# Mutating a helical minibinder against a RidA family protein

The starting design is a 94-residue helical minibinder, and its target is a RidA family protein from Hyphomicrobiales.

Target: MPAGLPFSEGMRAGDLVFLSGQLGTLPGKLALNNKTAEDEFRQVMENVFSTLKANGLGARNVVKCLVMLADMKDWPAFNKIYLEYFDEPYPARSAFGASGLALNARVELEVIAMRSSE

Starting binder: SYYLSRANAREMIEAVRELMESVGSEEVREGLREVERLLEEAAEDSSPESLEAVARGMSRAIRIASDPEDNAALFVLAQVYRQLARDSAEERRQ

In silico complex, binder last:
């Protein structure tokens, strides 16, 4: 990451990697993929997995997810999309409603991953 | 290592211009104009120093933005910048 930004894409602490939360932005754009809520939820998952891949990680490296929703009514619809991206054993997870998200997003997803093969 | 291609610098400039239209503070808008100029320089000479100058310009705009929505959008702009610099570096290696 270029020096001078006020945040990191990820920080390593031993074997754990803490990754910055992702919004459902179109790749490389300051715009959400939000024609529908489903489009936005899929885009968040795609962006998280792209960030994992850029750090040499994949789904089975994810040990914790933090789900931030603008509206708790979206919980079932988000879960439906979320479950397409993970298999057992699932990461530990927290999910909650926030008072608002950047760009008026519907969802932000943060993950913690572990670099070991275990 | 990071690099910013002309194509991805243009994408960043478009994002900066779009944000300039929506922010409510002239001070933040002026900060974004500075970021735009720095991006133009980085597009011509993509060096660690020019990429850092862009990042510092974004950080200055973040520090002065008092409107929560503007501040949050500036953080997302910085995320997009990092993504495009990474993408440019990967493309260059091929």
């Amino acid at each position: 990451m270029p020096a001078g930004l006020p945040f990191s894409e990820g920080m390593r602490a031993g074997d754990l990697v803490f990754l910055s939360g992702q919004l459902g932005t179109l790749p490389g754009k300051l715009a959400l993929n939000n024609k529908t809520a489903e489009d936005e939820f899929r885009q968040v998952m795609e962006n998280v997995f792209s960030t994992l891949k850029a750090n040499g990680l994949g789904a089975r490296n994810v040990v914790k997810c933090l789900v931030m929703l603008a509206d708790m009514k979206d919980w079932p619809a988000f879960n439906k999309i979320y479950l397409e991206y993970f298999d057992e054993p699932y990461p530990a997870r927290s999910a909650f409603g926030a008072s608002g998200l950047a760009l008026n997003a519907r969802v932000e997803l943060e993950v913690i991953a572990m670099r070991s093969s275990e | 290592s990071y690099y910013l291609s002309r194509a991805n610098a243009r994408e960043m400039i478009e994002a900066v211009r779009e944000l300039m239209e929506s922010v409510g503070s002239e001070e933040v808008r002026e900060g974004l104009r500075e970021v735009e100029r720095l991006l133009e320089e980085a597009a011509e000479d993509s060096s660690p120093e020019s990429l850092e100058a862009v990042a510092r310009g974004m950080s200055r705009a973040i520090r002065i933005a008092s409107d929560p929505e503007d501040n949050a959008a500036l953080f997302v702009l910085a995320q997009v910048y990092r993504q495009l610099a990474r993408d440019s570096a990967e493309e260059r290696r091929q």

The binder's helix 4 lies across the target's loops, from Phe7 and Glu9 to Gly28, Lys29 and Leu30. Helix 3 meets the target's N-terminal stretch, and helix 1 reaches its Lys29 and Leu30. All structures and rankings here come from computer prediction, not from experiment. Each round mutates the best binder so far, called the reference.

## Ala15→Trp

What happens when Ala15, which grazes the target's Leu30 from helix 1, becomes tryptophan?

The design ranks far lower, with no reliable pose. The bulky ring probably cannot fit beside this loop.

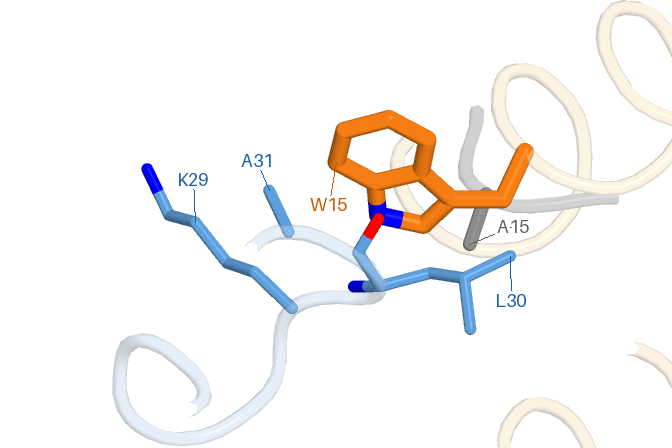
Ala15→Trp beside Lys29, Leu30 and Ala31, with the old side chain gray, the new one orange and target residues blue. In every panel, a dashed line is a polar contact in that particular model; the discussion ignores those that don't recur across predictions.

## Tyr2→Phe

Tyr2 rests on the target's Met1 and Pro2 and hydrogen-bonds to the Met1 backbone. What if it loses its hydroxyl?

The ranking holds steady. Phenylalanine keeps both contacts without the hydrogen bond, which therefore seems dispensable.

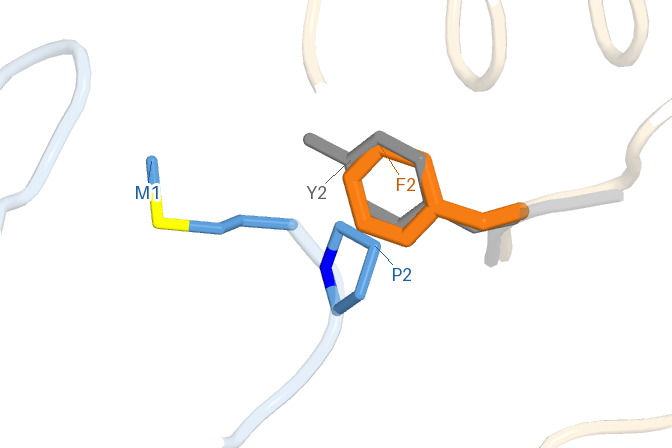
Tyr2→Phe with the target's Met1 and Pro2.

## Ala85→Val

Ala85, on helix 4, only brushes the target's Pro2. How does valine fare?

It ranks higher and becomes the reference. Val85 sits against the proline ring, and this nonpolar contact apparently outweighs a few losses, including the hydrogen bond from Gln79 to the target's Gly21.

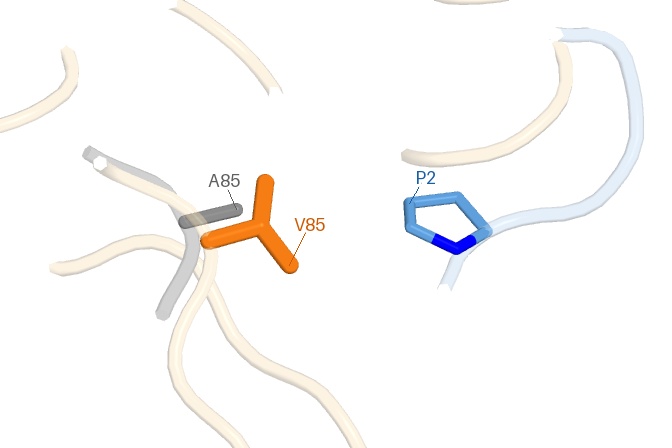
Ala85→Val with the target's Pro2.

## Arg56→Lys

Can lysine stand in for Arg56, which leans on the target's Gly4 from helix 3?

The design ranks about level, so arginine stays. Lysine keeps the charge but hardly reaches Gly4, suggesting that this contact matters little.

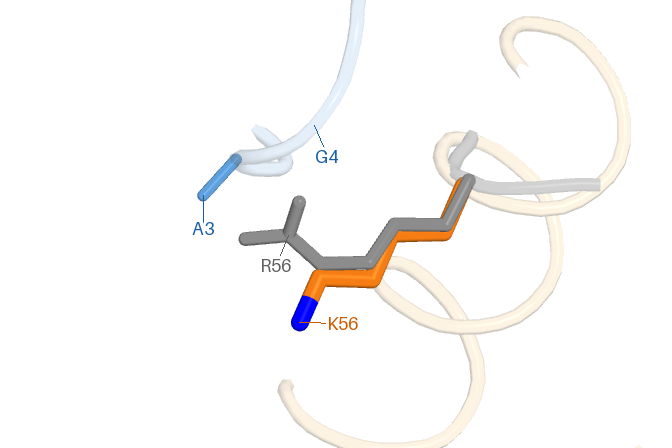
Arg56→Lys with the target's Ala3 and Gly4.

## Ala55→His and Phe75→Tyr

Ala55 lies against the target's Gly4 and Leu5, and Phe75 against its Pro6 and Phe7. What if both grow larger and more polar?

The pair ranks far lower, and the binder has no trustworthy placement. Crowding is plausible, though either mutation could be responsible.

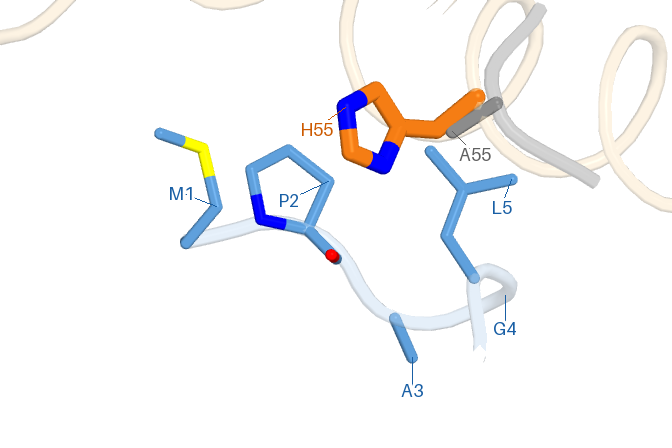
Ala55→His with the target's Met1 through Leu5.

## Ser59→Asn

Ser59, on helix 3, hydrogen-bonds to the backbone of the target's Gly4. What does asparagine do there?

The ranking is essentially unchanged, and serine remains. Asn59 preserves the bond and adds contact with the target's Pro6, so either small polar residue seems to serve.

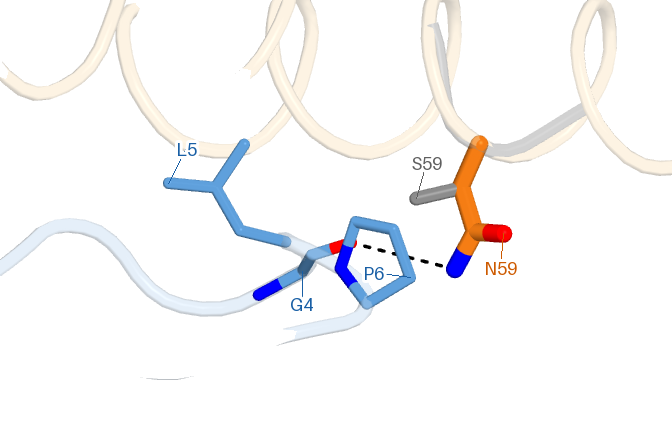
Ser59→Asn with the target's Gly4, Leu5 and Pro6.

## Leu51→Arg

How does arginine compare with Leu51, which skims the target's Pro2 from helix 3?

It ranks lower. Its contact with Pro2 is just as faint, so the contacts leave the drop unexplained.

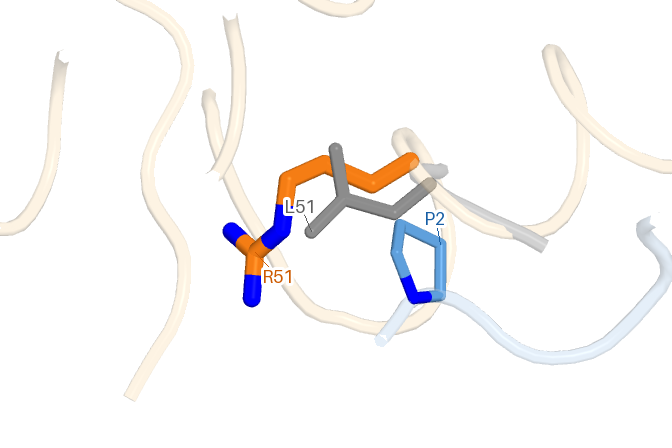
Leu51→Arg with the target's Pro2.

## Ala15→Asn and Gln83→Arg

Ala15 grazes the target's Leu30, while Gln83 on helix 4 brushes its Gln22 and Gly28. What comes of asparagine and arginine together?

This design ranks far higher and is the new reference. Asn15 hydrogen-bonds to the backbone of the target's Gly28 and Leu30 and nestles against Lys29 and Leu30. Arg83 only lightly meets the target's Glu9 and Gln22. A compact amide suits exposed backbone, and a positive charge may suit Glu9, but the credit cannot be divided.

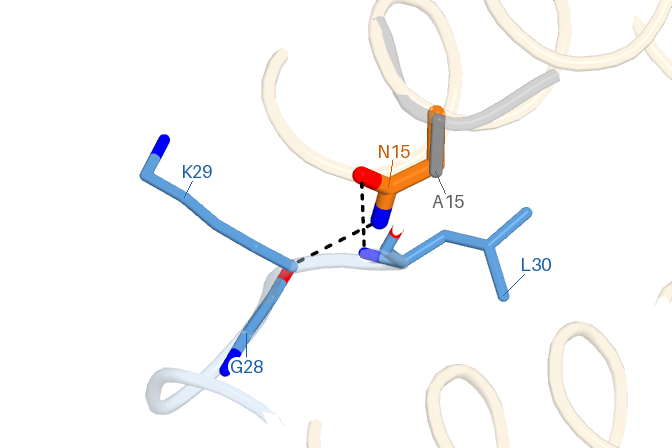
Ala15→Asn with the target's Gly28, Lys29 and Leu30.

## Ser59→Ile and Val85→Asp

Ser59 bonds to the target's Gly4, and Val85 covers its Pro2. What if they become isoleucine and aspartate?

The result ranks far lower, without a dependable pose. Isoleucine cannot make the side-chain hydrogen bond, and aspartate puts charge against a nonpolar ring. Either could be the cause.

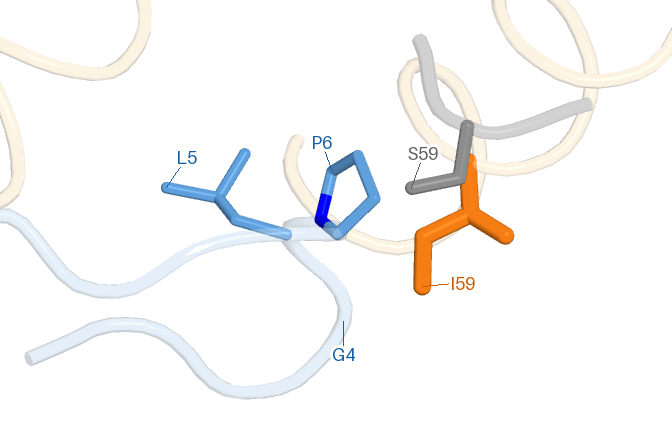
Ser59→Ile laid onto the earlier pose, with the target's Gly4, Leu5 and Pro6.

## Met58→Ile and Glu90→Leu

Met58, on helix 3, has no lasting target contact, and Glu90, on helix 4, just reaches the target's Ala54. How do isoleucine and leucine do?

Together they rank lower. Neither engages the target steadily, and the binder's Arg82 loses its salt bridge to the target's Glu9. Any effect appears indirect.

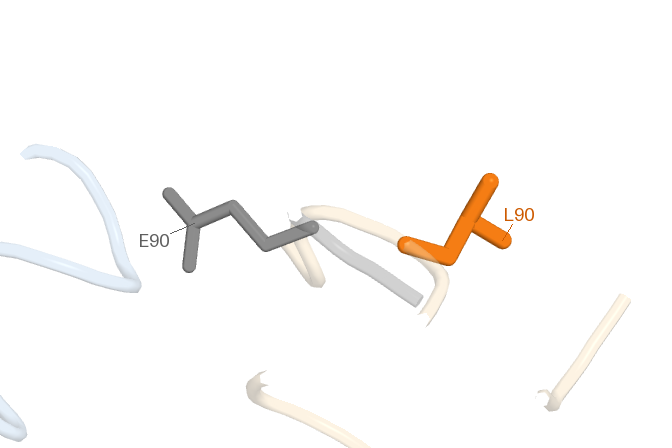
Glu90→Leu with the old binder laid onto the new pose and no target residue close enough to draw.

## Arg56→Glu and Val80→Asp

Arg56 touches the target's Gly4, and Val80 on helix 4 presses against its Gly28 and Lys29. What if both turn acidic?

The design ranks far lower. Glu56 scarcely meets Gly4, Asp80 keeps only Gly28, and the binder's Val76 loses the target's Leu23. Burying a carboxylate at position 80 may be costly, although that mutation is not tested alone.

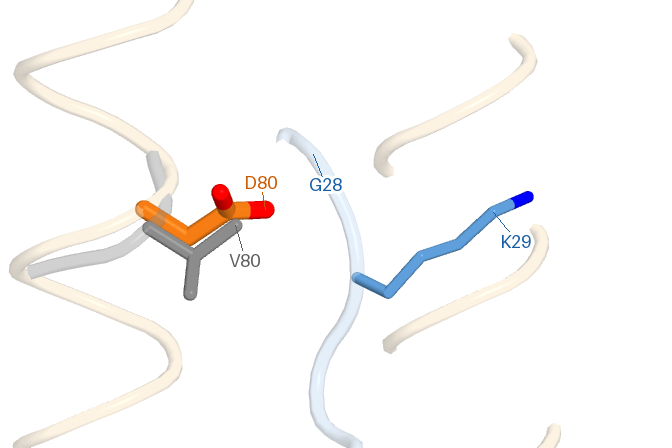
Val80→Asp with the target's Gly28 and Lys29.

## Phe75→Gln

What happens when glutamine replaces Phe75, the helix 4 ring lying on the target's Pro6 and Phe7?

The variant ranks lower. Gln75 barely reaches Phe7, and the binder's Arg82 loses its salt bridge. A flexible amide probably covers these two rings less well.

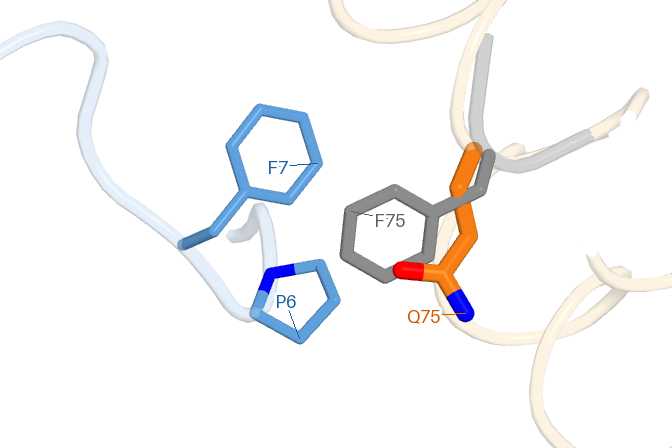
Phe75→Gln with the target's Pro6 and Phe7.

## Arg82→Leu

Arg82, on helix 4, touches the target's Met1, Leu5 and Phe7 and forms a salt bridge with its Glu9. How does leucine compare?

The two rank about equally, and arginine is kept. Leu82 gives up Glu9 but contacts Met1, Pro2, Leu5 and Phe7, so nonpolar packing may compensate for the lost charge pair.

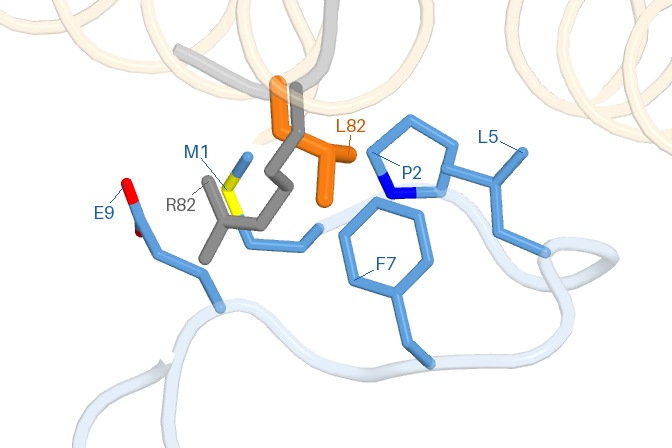
Arg82→Leu with the target's Met1, Pro2, Leu5, Phe7 and Glu9.

## Phe75→Gln and Arg82→Leu

Phe75 and Arg82 both touch the target's Phe7. What if these two mutations are combined?

The design ranks on a par with the reference, which stays. Gln75 again hardly touches Phe7, while Leu82 makes the same nonpolar contacts as before. Leucine seems to offset the cost of glutamine, so the value of Phe75 depends on its neighbors.

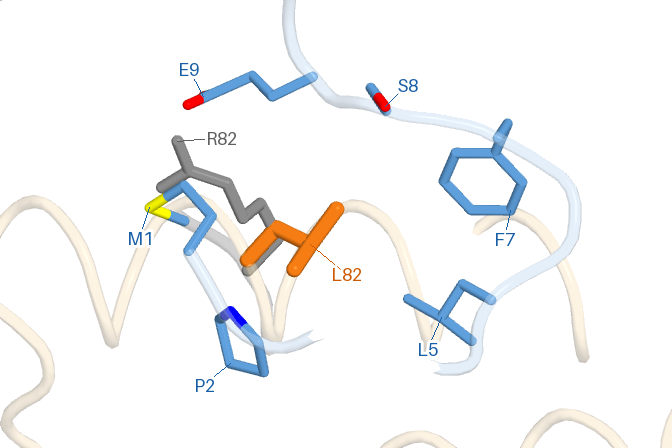
Arg82→Leu with the target's Met1, Pro2, Leu5, Phe7, Ser8 and Glu9.

## Glu90→Leu

What does leucine alone do in place of Glu90, with its faint contact to the target's Ala54?

It ranks lower. Leu90 now reaches the target's Gly10, Arg12, Val17 and Asn55, but the binder loses the Arg82 salt bridge and the contact of Ile62 with the target's Pro6. The pose may shift at the expense of the main interface. This mutation could also account for the earlier drop with Met58→Ile.

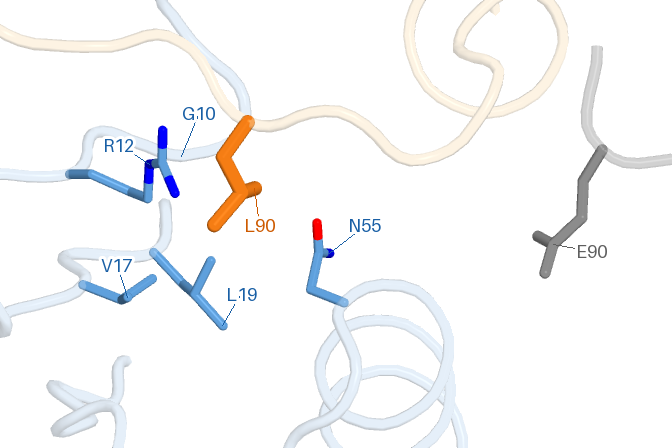
Glu90→Leu with the old binder laid onto the new pose, beside the target's Gly10, Arg12, Val17, Leu19 and Asn55.

## Leu77→Ile and Arg83→Leu

On helix 4, Leu77 lies against the target's Leu30, and Arg83 brushes its Glu9 and Gln22. How do isoleucine and leucine fare here?

They rank far lower. Ile77 nearly loses Leu30, and Leu83 sits against the charged Glu9. Poorer shape and poorer charge matching are both plausible, and this round cannot separate them.

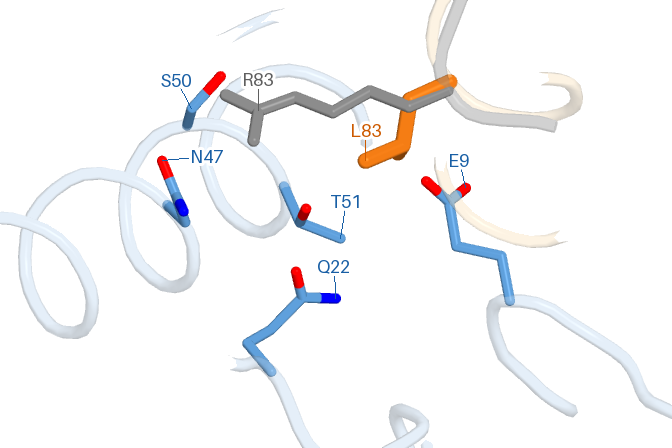
Arg83→Leu with the target's Glu9, Gln22, Asn47, Ser50 and Thr51.

## Glu52→Asp

Glu52, on helix 3, rests on the target's Ala3. What if it is one carbon shorter?

The ranking hardly moves, and glutamate stays. Asp52 adds a hydrogen bond to the Ala3 backbone, but the binder's Ala55 and Arg56 slip off the target's Gly4, perhaps canceling the gain.

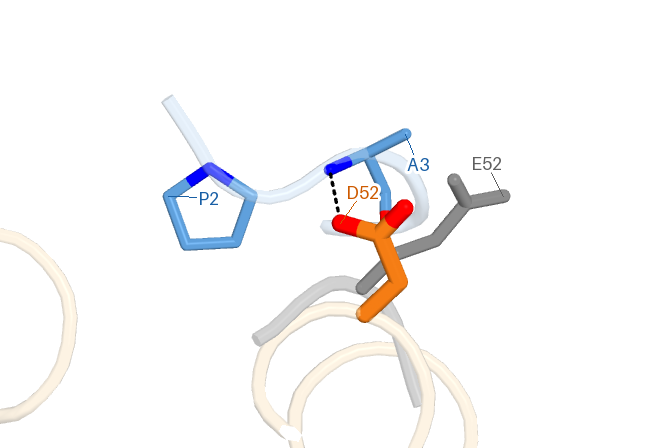
Glu52→Asp with the target's Pro2 and Ala3.

## Ser59→Met and Gln79→Phe

Ser59 bonds to the target's Gly4, and Gln79 on helix 4 touches its Phe7. What do two larger, nonpolar residues bring?

The design ranks far lower. Met59 trades the hydrogen bond for contact with the target's Pro6, and Phe79 spreads over its Phe7, Glu9, Ser20 and Gln22. The lost bond or a ring among polar groups could outweigh the added contacts.

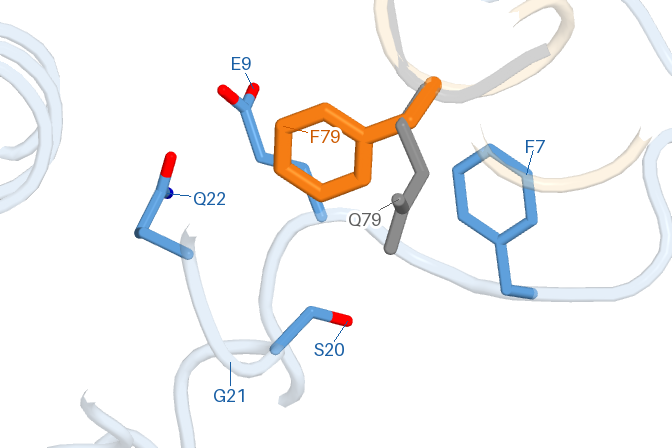
Gln79→Phe with the target's Phe7, Glu9, Ser20, Gly21 and Gln22.

## Arg83→Glu

Arg83 lightly touches the target's Glu9 and Gln22. What does reversing its charge do?

The variant ranks far lower and has no reliable pose. Repulsion from Glu9 is a likely reason, showing how charge can matter even where contact is slight.

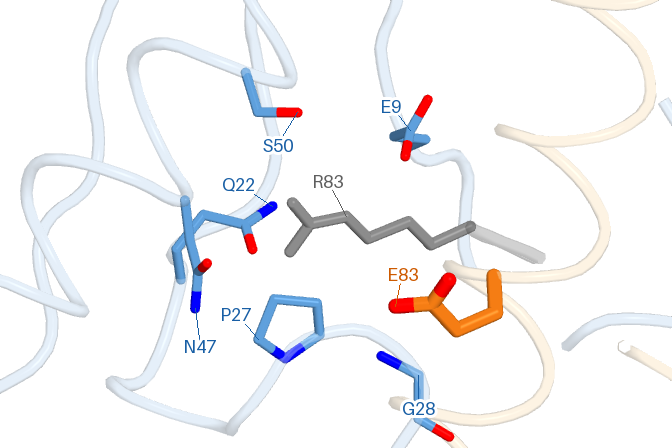
Arg83→Glu laid onto the earlier pose, with the target's Glu9, Gln22, Pro27, Gly28, Asn47 and Ser50.

## What this target wants

The best design carries Ala85→Val, Ala15→Asn and Gln83→Arg. It ranks far higher than the start, and its interface is confidently predicted.

Final binder: SYYLSRANAREMIENVRELMESVGSEEVREGLREVERLLEEAAEDSSPESLEAVARGMSRAIRIASDPEDNAALFVLAQVYRRLVRDSAEERRQ

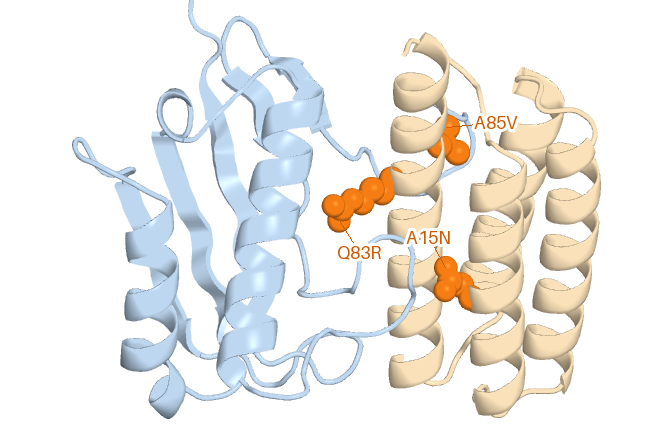
The final complex, with the target pale blue, the binder pale orange and the mutated side chains as orange spheres.

The predictions favor nonpolar cover for the target's N-terminal loop, with the binder's Val85 on Pro2 and Phe75 on Pro6 and Phe7. Binder position 82 accepts arginine or leucine, and leucine there makes Phe75 less important. Serine or asparagine at 59 supplies a hydrogen bond to the target's Gly4.

At the target's Gly28 to Leu30 loop, the favored design pairs a compact hydrogen-bonding Asn15 with nonpolar Val76, Leu77 and Val80. It also places Arg83 near the target's Glu9, though the gain from Asn15 and Arg83 is seen only jointly.

The predictions disfavor tryptophan at binder position 15, arginine at 51, glutamate at 83 and leucine at 90. Aspartate at 80 or 85, larger residues at 55 and 79, and nonpolar ones at 59 are suspect, but appear only in double mutants. Extra contacts alone do not ensure a higher ranking: the modelled interface seems to reward side chains that match the local size and charge.